Designing a nanobody against a Microvirga TonB-domain protein

The starting design is a nanobody that lies along a helix of its target and reaches a neighboring strand with its CDR2 loop. The target is a TonB C-terminal domain-containing protein from Microvirga, possibly just one domain of it. All structures and binding changes here are computed, not measured.

Target: MFVLMGAIPAQALSKSEKTALVGILVAQIARCYSPAPGQTEAAIIKLHLERNGSVADLQVLEPQPNSETNQAVIQAAERAIRRCAHFEIPAKFGASYDLWKRVTIQLGR

Starting design: DVQLVESGGGLVQPGGSLRLSCAASESIAGIPMMAWYRQGPGEQRELVAVISRKYVRMYADSVKGRFTISRDNAKNMVYLLMSNLRPEDTAVYYCNRILGEPWGQGTQVTVSS

Folding the sequences together gives this model.
């Protein structure tokens, strides 16, 4: 028995396991997201998640906040994340944290 | 079981664009998540893009910024707009519900100079 057991890399997820994880993330965000009234543009956001599923950081990548319409789109995305600031991630995905600690999501059209 | 017919594939040069279409035999309006998958030669089928009924989308890292998934619930269609195509995007493309069955025949995309 070797002390080297701590150096074993985490097992990669199968294609079906990655699909399930994506579905879990998208389903939870979809419950909290409502587009801005009259929205015709999408918001692209990047999330940093903690291991416990809490949102550590939110960055809105698009659109730029250069109009009232764009500011409303950004605010709808921020509101969705405030409502869903914690994601329930099944324990079996804990070893794969590097795969879901940073996610990019498109909200709206 | 939902029957799925994919179309719009073809042979394109690197940097080219294609728009894939997916016609479903049943209404997709009530289906929470629709997705595009692809399978390259000798590979397992992998998720490319997913879209929820509320238009929350995620993409595989390899296609992010180049591909766009959309759904038209009124026309019972799902689309994948592919741009800036690369040889590694060569695959048979399938649409389905997330983790769904059965599969359609798919549509071949070949990116070759």
């Amino acid at each position: 028995m070797f002390v080297l057991m701590g150096a074993i890399p985490a097992q990669a997820l199968s294609k079906s396991e990655k699909t399930a994880l994506v579905g879990i993330l998208v389903a939870q965000i979809a419950r909290c997201y409502s587009p801005a009234p009259g929205q015709t543009e999408a918001a692209i956001i990047k999330l940093h998640l903690e291991r416990n599923g809490s949102v550590a950081d939110l960055q809105v990548l698009e659109p730029q906040p250069n109009s009232e319409t764009n500011q409303a789109v950004i605010q709808a995305a921020e509101r969705a994340i405030r409502r869903c600031a914690h994601f329930e991630i099944p324990a079996k995905f804990g070893a794969s944290y590097d795969l879901w600690k940073r996610v990019t999501i498109q909200l709206g059209r | 079981d939902v029957q799925l017919v994919e179309s719009g594939g073809g042979l394109v040069q690197p940097g080219g664009s294609l728009r894939l279409s997916c016609a479903a035999s049943e209404s997709i309006a009530g289906i929470p998540m629709m997705a595009w998958y692809r399978q390259g030669p000798g590979e397992q089928r992998e998720l490319v893009a997913v879209i929820s009924r509320k238009y929350v989308r995620m993409y595989a890292d390899s296609v992010k910024g180049r591909f766009t998934i959309s759904r038209d619930n009124a026309k019972n269609m799902v689309y994948l707009l592919m741009s800036n195509l690369r040889p590694e995007d060569t695959a048979v493309y399938y649409c389905n519900r997330i983790l769904g069955e059965p599969w359609g025949q798919g549509t071949q995309v070949t990116v070759s100079s």

Numbering is sequential along each chain, not an antibody scheme. The binder's Met33, Tyr37, Leu47, Val50, Ile98 and Leu99 cover the target helix from Thr19 to Val26, while its Glu46 forms a salt bridge with target Lys15. Binder Val56 and Met58 sit between helix and strand, and the backbones of its Tyr55 and Arg57 hydrogen-bond to those of target Gly108 and Gln106. Each variant is built on the running best, initially this design, and its mutations are kept only if it improves on that.

1. For the M33Y/K54W/I98L variant, we'd expect binding to be far weaker than the running best's. Originally, binder Met33 rests on target Gly23 and Val26, Lys54 grazes target Ala30 and Tyr33, and Ile98 meets target Thr19. The variant has no dependable pose, and the three effects cannot be separated.

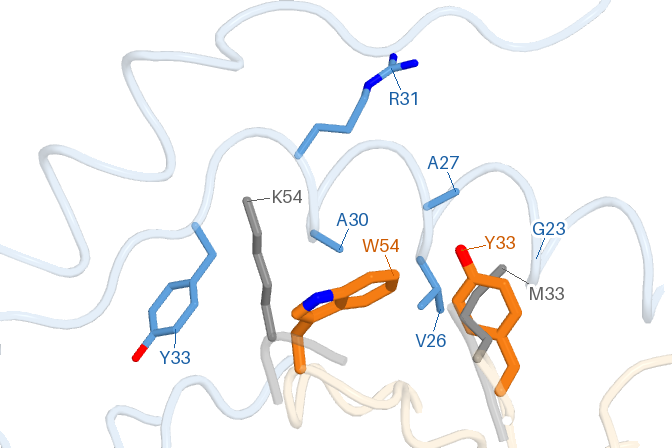
M33Y/K54W near target Gly23, Val26, Ala30 and Tyr33, with old side chains gray, new ones orange and target residues blue. Throughout, dashed lines are the polar contacts of just the one model drawn; the discussion ignores those that don't recur across predictions.

2. Within the binder, M33Y alone sharply decreases predicted affinity. No clear placement emerges. The flexible methionine lies close against the target helix at Gly23, where a rigid aromatic ring may not fit.

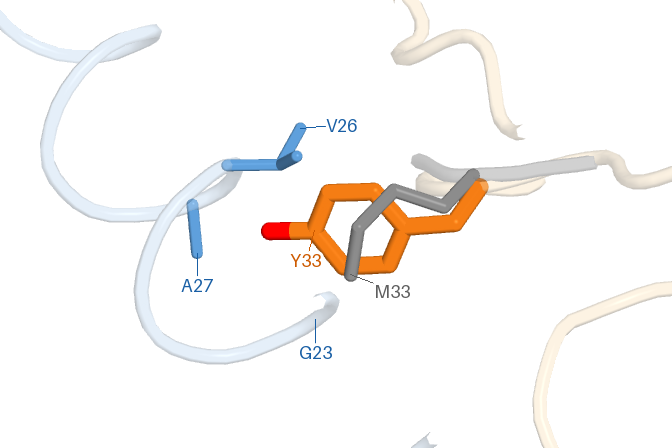
M33Y beside target Gly23, Val26 and Ala27.

3. With S52P/V56L/R57L in place, the binder is predicted to fall far short of the running best. Its position becomes uncertain. Proline constrains CDR2, Leu56 reshapes a side chain nestled among target Val26, Ile29, Ala30, Tyr33 and Leu107, and Leu57 removes a polar side chain beside target Gln106. Any could be responsible.

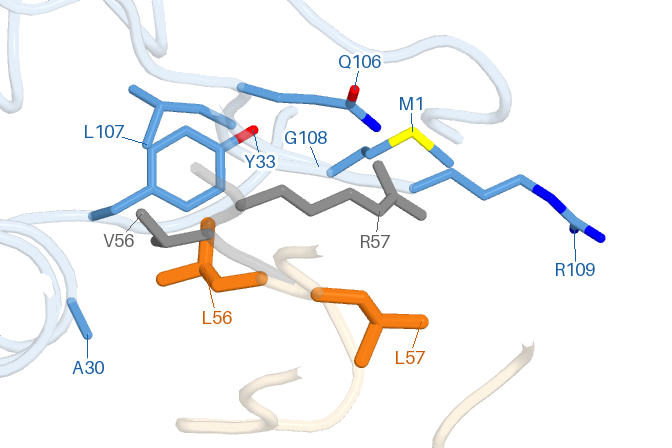
V56L/R57L near target Ala30, Tyr33, Gln106 and Leu107.

4. The Y55F variant's affinity is estimated to be much lower than that of the running best. It yields no reliable pose, although only a hydroxyl is removed. Binder Tyr55 packs against target Gly108 and hydrogen-bonds to it through the backbone, so these contacts don't explain the loss.

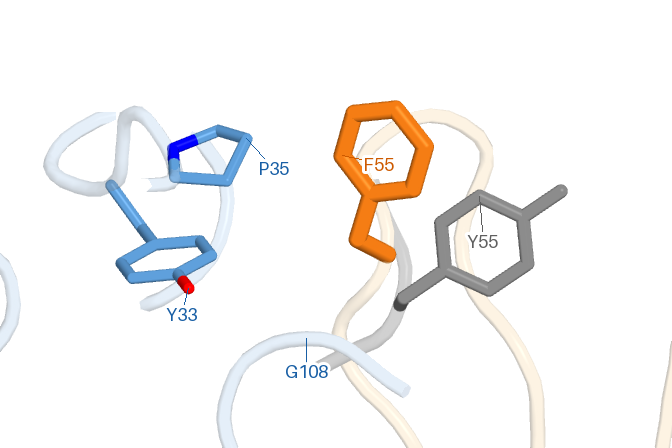
Y55F near target Tyr33, Pro35 and Gly108.

5. For Y55E/R57W, we'd expect much weaker binding than the running best's. Both mutations alter binder residues that pair with the target backbone, adding a negative charge at one and a bulky ring at the other. Without a credible pose, neither can be singled out.

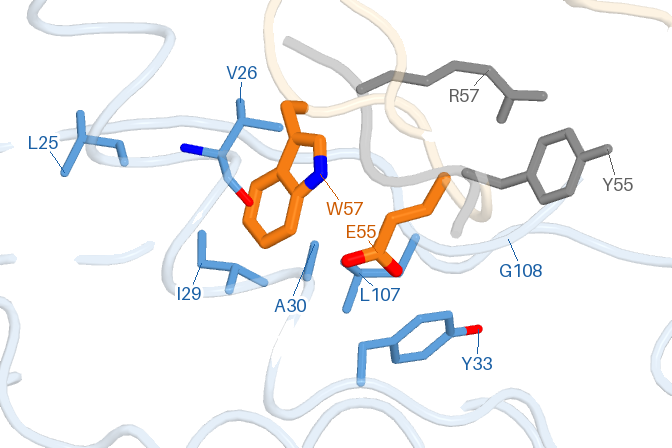
Y55E/R57W overlaid on the earlier pose, near target Val26, Tyr33, Leu107 and Gly108.

6. The V50F/I98F change greatly decreases modelled affinity. The binder's Val50 and Ile98 lie against target Val22 and Thr19, respectively. Larger rings may crowd this helix face, though the variant is not placed firmly enough to tell.

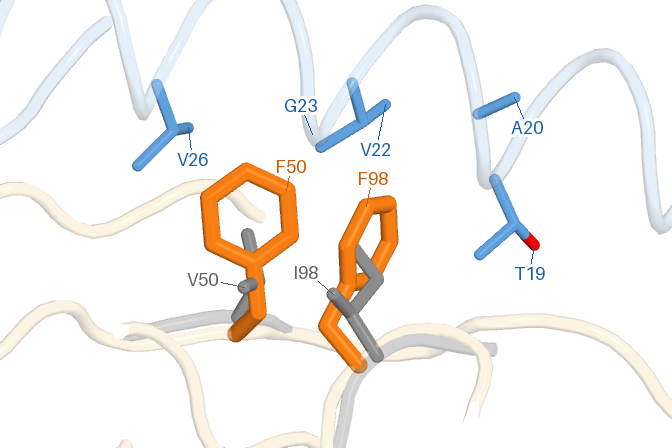
V50F/I98F overlaid on the earlier pose, near target Thr19, Val22 and Gly23.

7. With Y55M in place, the binder appears in the model to underperform the running best by a wide margin. The pose is unresolved. Like phenylalanine, methionine is a poor substitute beside target Gly108, suggesting that hydrophobicity alone is not enough here.

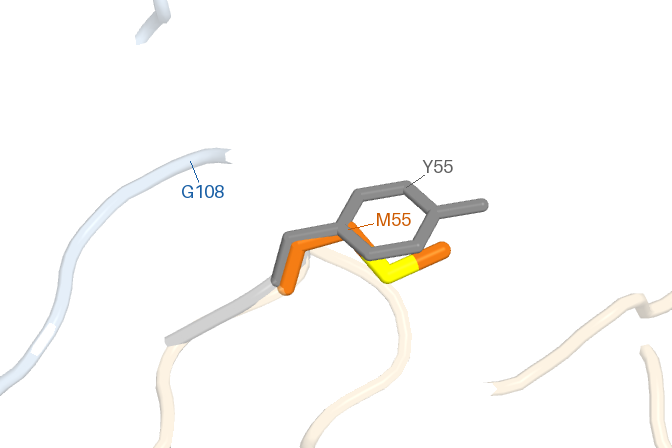
Y55M beside target Gly108.

8. The V50A/Y59F variant's affinity is estimated to be far below that of the running best. Alanine shortens the binder side chain touching target Val22, while Phe59 drops a hydroxyl from a residue that only brushes target Gln106. Lost packing is plausible, but no convincing pose confirms it.

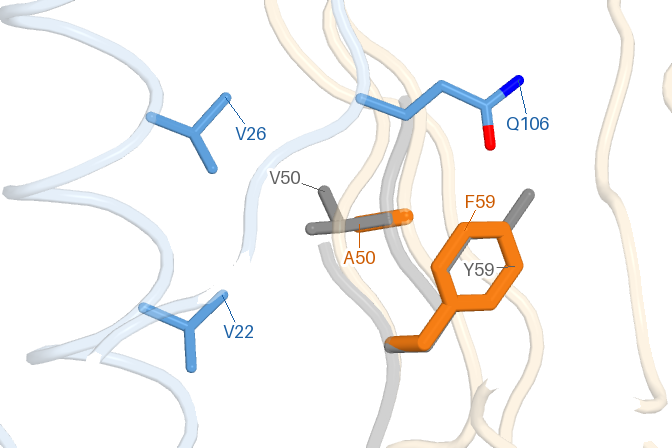
V50A/Y59F overlaid on the earlier pose, near target Val22, Val26 and Gln106.

9. For the I98L variant, we'd expect binding to be stronger than the running best's. Binder Leu98 meets target Thr19 just as isoleucine does, so the contacts don't explain the gain. Moving the branch away from the backbone may ease the fit. I98L is carried forward.

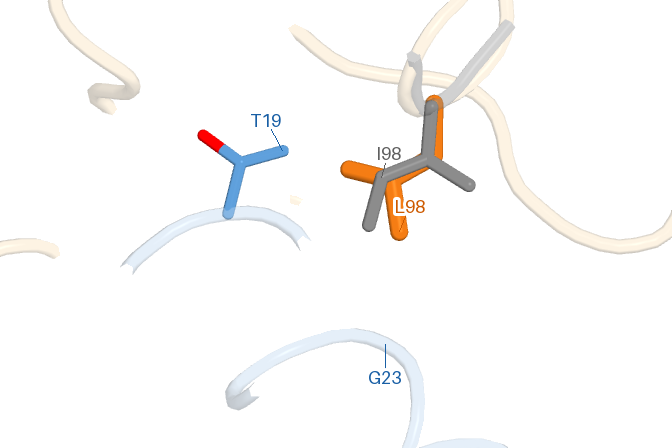
I98L beside target Thr19 and Gly23.

10. The Y55G/M58K/L98P change steeply lowers predicted affinity. No stable placement is found. Lys58 puts a charge where the binder's methionine contacts the target's hydrophobic Val22, Leu25, Val26, Val103 and Ile105. That is probably costly, but the variant also removes the Tyr55 ring and replaces Leu98 with proline.

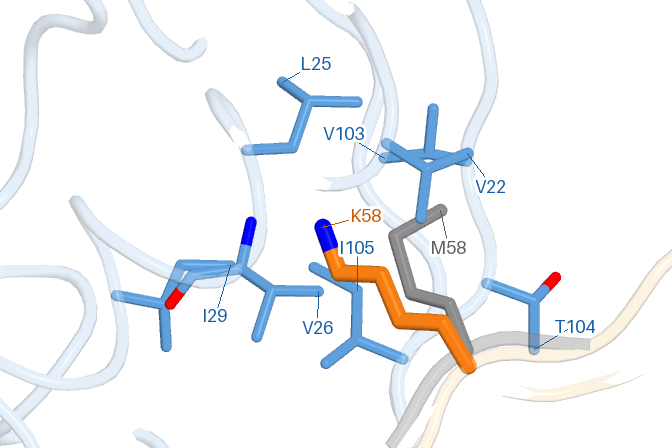
M58K overlaid on the earlier pose, among target Val22, Leu25, Val26 and Ile105.

11. With Y55G alone, the binder is predicted to trail the running best by a long way. Its pose is again uncertain. Glycine can still make backbone hydrogen bonds, but offers no side chain to target Gly108 and may loosen CDR2.

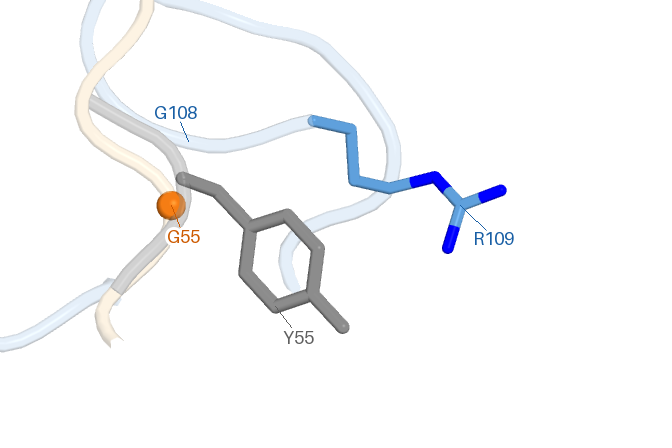
Y55G near target Gly108 and Arg109.

12. The M33S/V56I variant's affinity is estimated to be much lower than that of the running best. Serine offers less hydrophobic surface to target Val26, while isoleucine adds bulk in the hollow by target Ile29 and Leu107. Either could explain the lack of a clear pose.

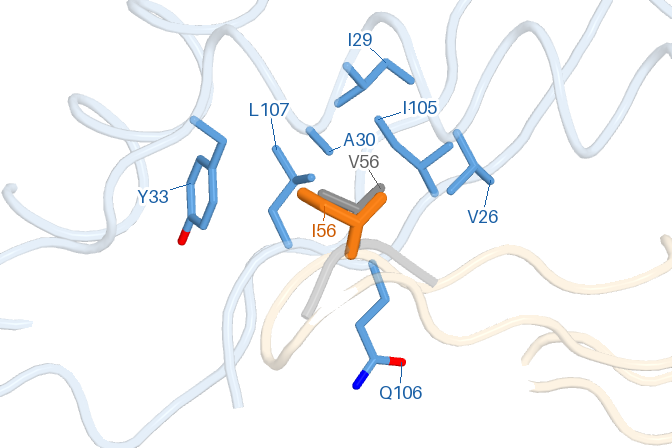
V56I among target Val26, Ile29, Ala30, Tyr33 and Leu107.

13. For K54Y, we'd expect far weaker binding than the running best's. The variant has no trustworthy pose, which binder Lys54's faint contact with target Ala30 and Tyr33 does little to explain. A flexible, positively charged side chain may suit this end of the helix better.

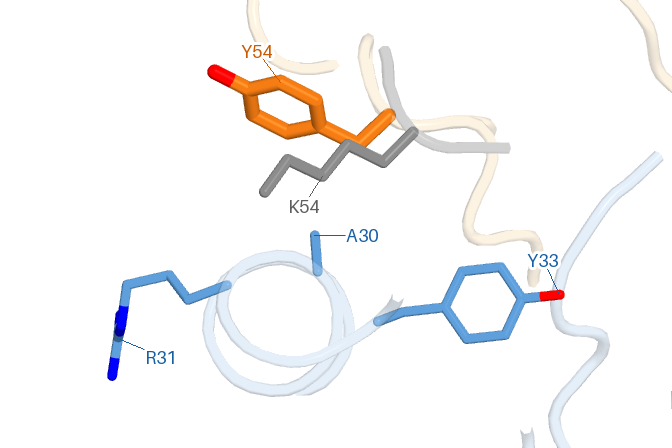
K54Y near target Ala30, Arg31 and Tyr33.

14. Within the binder, the R57K/M58F change increases predicted affinity. Lys57 keeps the backbone pairing and packing with target Gln106, but loses arginine's contacts with target Gly108 and Arg109. Phe58 touches target Val22 and Ile105, a narrower patch than methionine covers, and binder Val50 loses contact with that valine. The ring may fit more snugly, but the contacts don't account for the gain. Both mutations are kept, with neither credited alone.

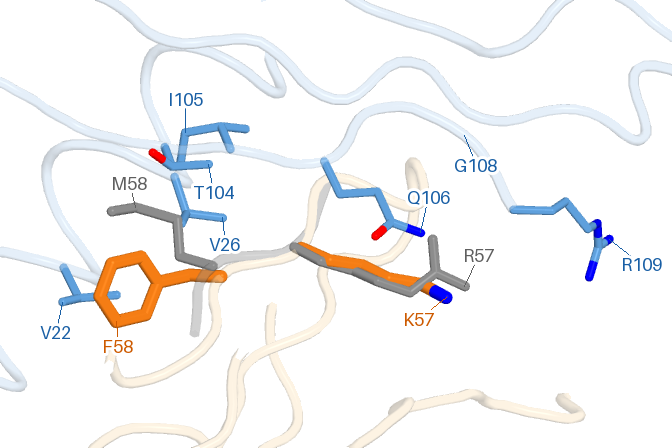
R57K/M58F near target Val22, Ile105, Gln106 and Gly108.

15. With M33L/Y55G in place, the binder is expected to underperform the running best. Leu33 preserves the packing against target Gly23 and Val26. Gly55 keeps the backbone hydrogen bond but loses tyrosine's packing against target Gly108 and Arg109, making it the likelier cause.

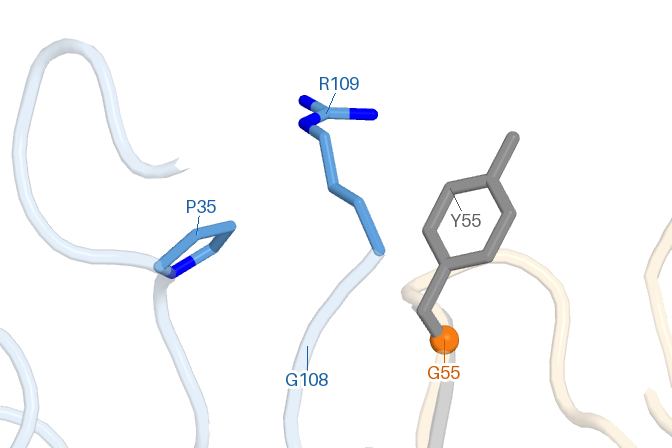
Y55G near target Pro35, Gly108 and Arg109.

16. The Y55G/K57R variant's affinity is estimated to be far lower than that of the running best. Binder Arg57 regains a hydrogen bond to the backbone of target Gly108, yet Gly55 again gives up its packing. An extra hydrogen bond does not guarantee a better prediction.

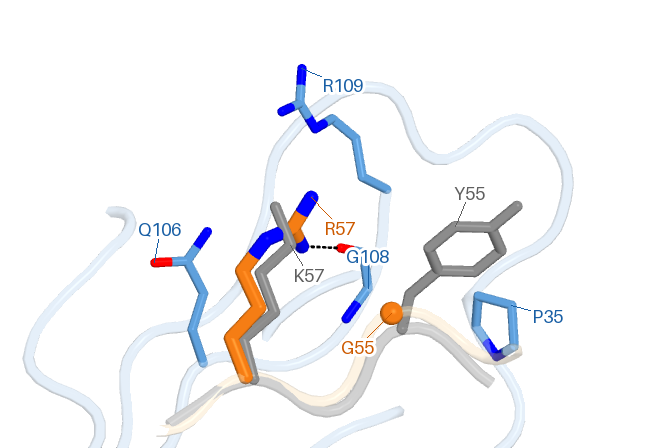
Y55G/K57R near target Gln106, Gly108 and Arg109.

17. For Y55G alone on this background, we'd expect much weaker binding than the running best's. The binder loses its well-defined pose. Removing the side chain beside target Gly108 and Arg109 thus suffices for a large predicted loss, without K57R.

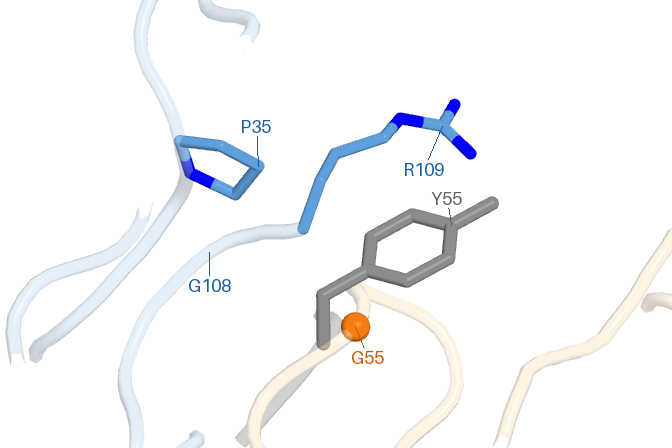
Y55G overlaid on the earlier pose, near target Pro35, Gly108 and Arg109.

18. The M33L/S52H/Y55N change increases modelled affinity. Binder Leu33 holds methionine's contacts, and His52 packs against target Ala30, which serine only skims. Asn55 retains the backbone bond and packing with target Gly108, though not the contact with Arg109. Elsewhere, binder Lys54 gains a hydrogen bond to the backbone of target Ala30, Val50 returns to target Val22, Leu99 reaches target Ser16, and Tyr37 leaves target Thr19. Closer seating against the helix may explain the gain, which belongs to the set. All three are carried forward.

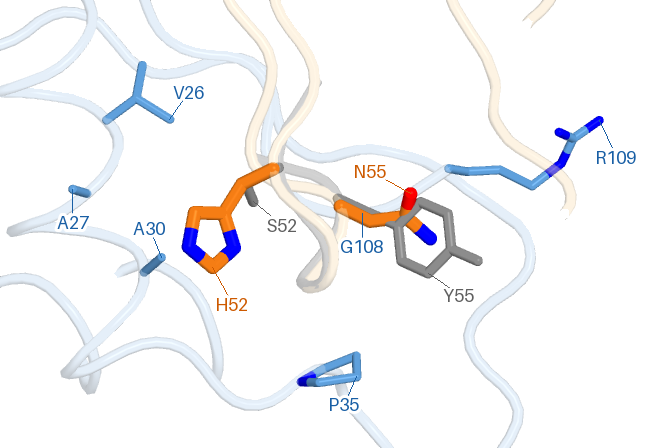
S52H/Y55N near target Val26, Ala30, Gly108 and Arg109.

19. With K54E/L98I in place, the binder is predicted to underperform the running best. Binder Lys54 hydrogen-bonds to the backbone of target Ala30 and Tyr33, whereas glutamate cannot donate such bonds and barely reaches them. Ile98 still meets target Thr19 but undoes an earlier gain, so both mutations may contribute. Renewed contacts of binder Tyr37 with target Thr19 and Phe58 with target Val103 do not compensate.

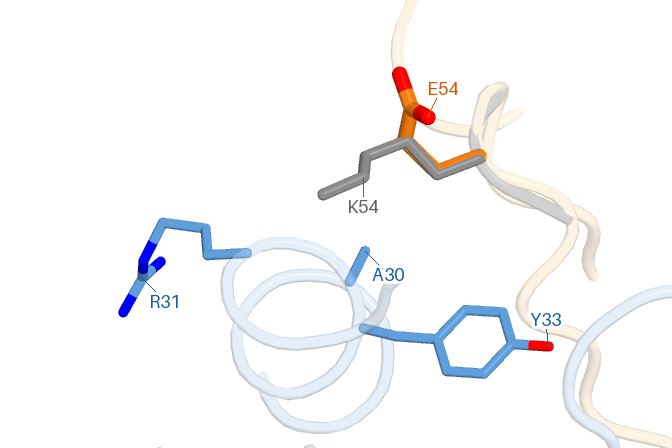
K54E near target Ala30, Arg31 and Tyr33.

The best design overall is variant 18, carrying M33L/S52H/Y55N/R57K/M58F/I98L. Its interface is confidently modelled, and it is predicted to bind far better than the start.

Final design: DVQLVESGGGLVQPGGSLRLSCAASESIAGIPLMAWYRQGPGEQRELVAVIHRKNVKFYADSVKGRFTISRDNAKNMVYLLMSNLRPEDTAVYYCNRLLGEPWGQGTQVTVSS

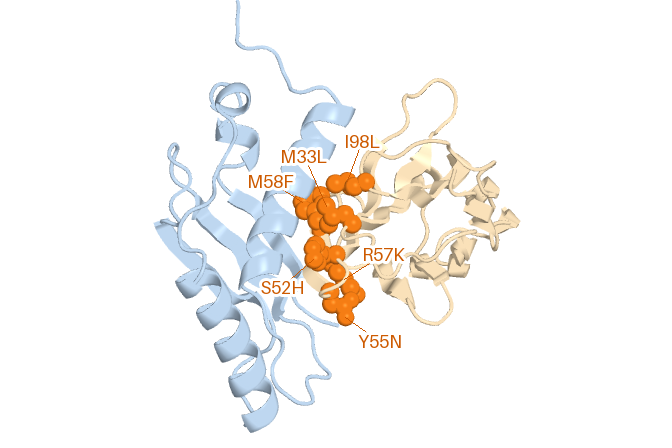
The final complex, with the target pale blue, the binder pale orange and side chains that differ from the start as orange spheres.

Against this target, the predictions favor a binder that covers the helix with moderately sized hydrophobic side chains. Binder Leu33 serves target Gly23 and Val26, Leu47 and Val50 serve Val22, and Leu98 and Leu99 serve Thr19. Between helix and strand, the favored design keeps Val56 and uses Phe58, while its Glu46 pairs with target Lys15.

They also favor a CDR2 that pairs its backbone with target Gln106 and Gly108, carrying lysine at binder position 57 and tyrosine or asparagine at 55. At the helix end, binder His52 provides packing and Lys54 donates hydrogen bonds. Asn55, His52, Leu33, Lys57 and Phe58 are supported only in combination.

The clearest things to avoid in the binder are tyrosine at 33 or 54 and glycine, phenylalanine or methionine at 55, each strongly disfavored alone. Rings at 50 and 98, larger residues at 56, charge at 58 and glutamate at 54 are also suspect, though each is tried only alongside other mutations.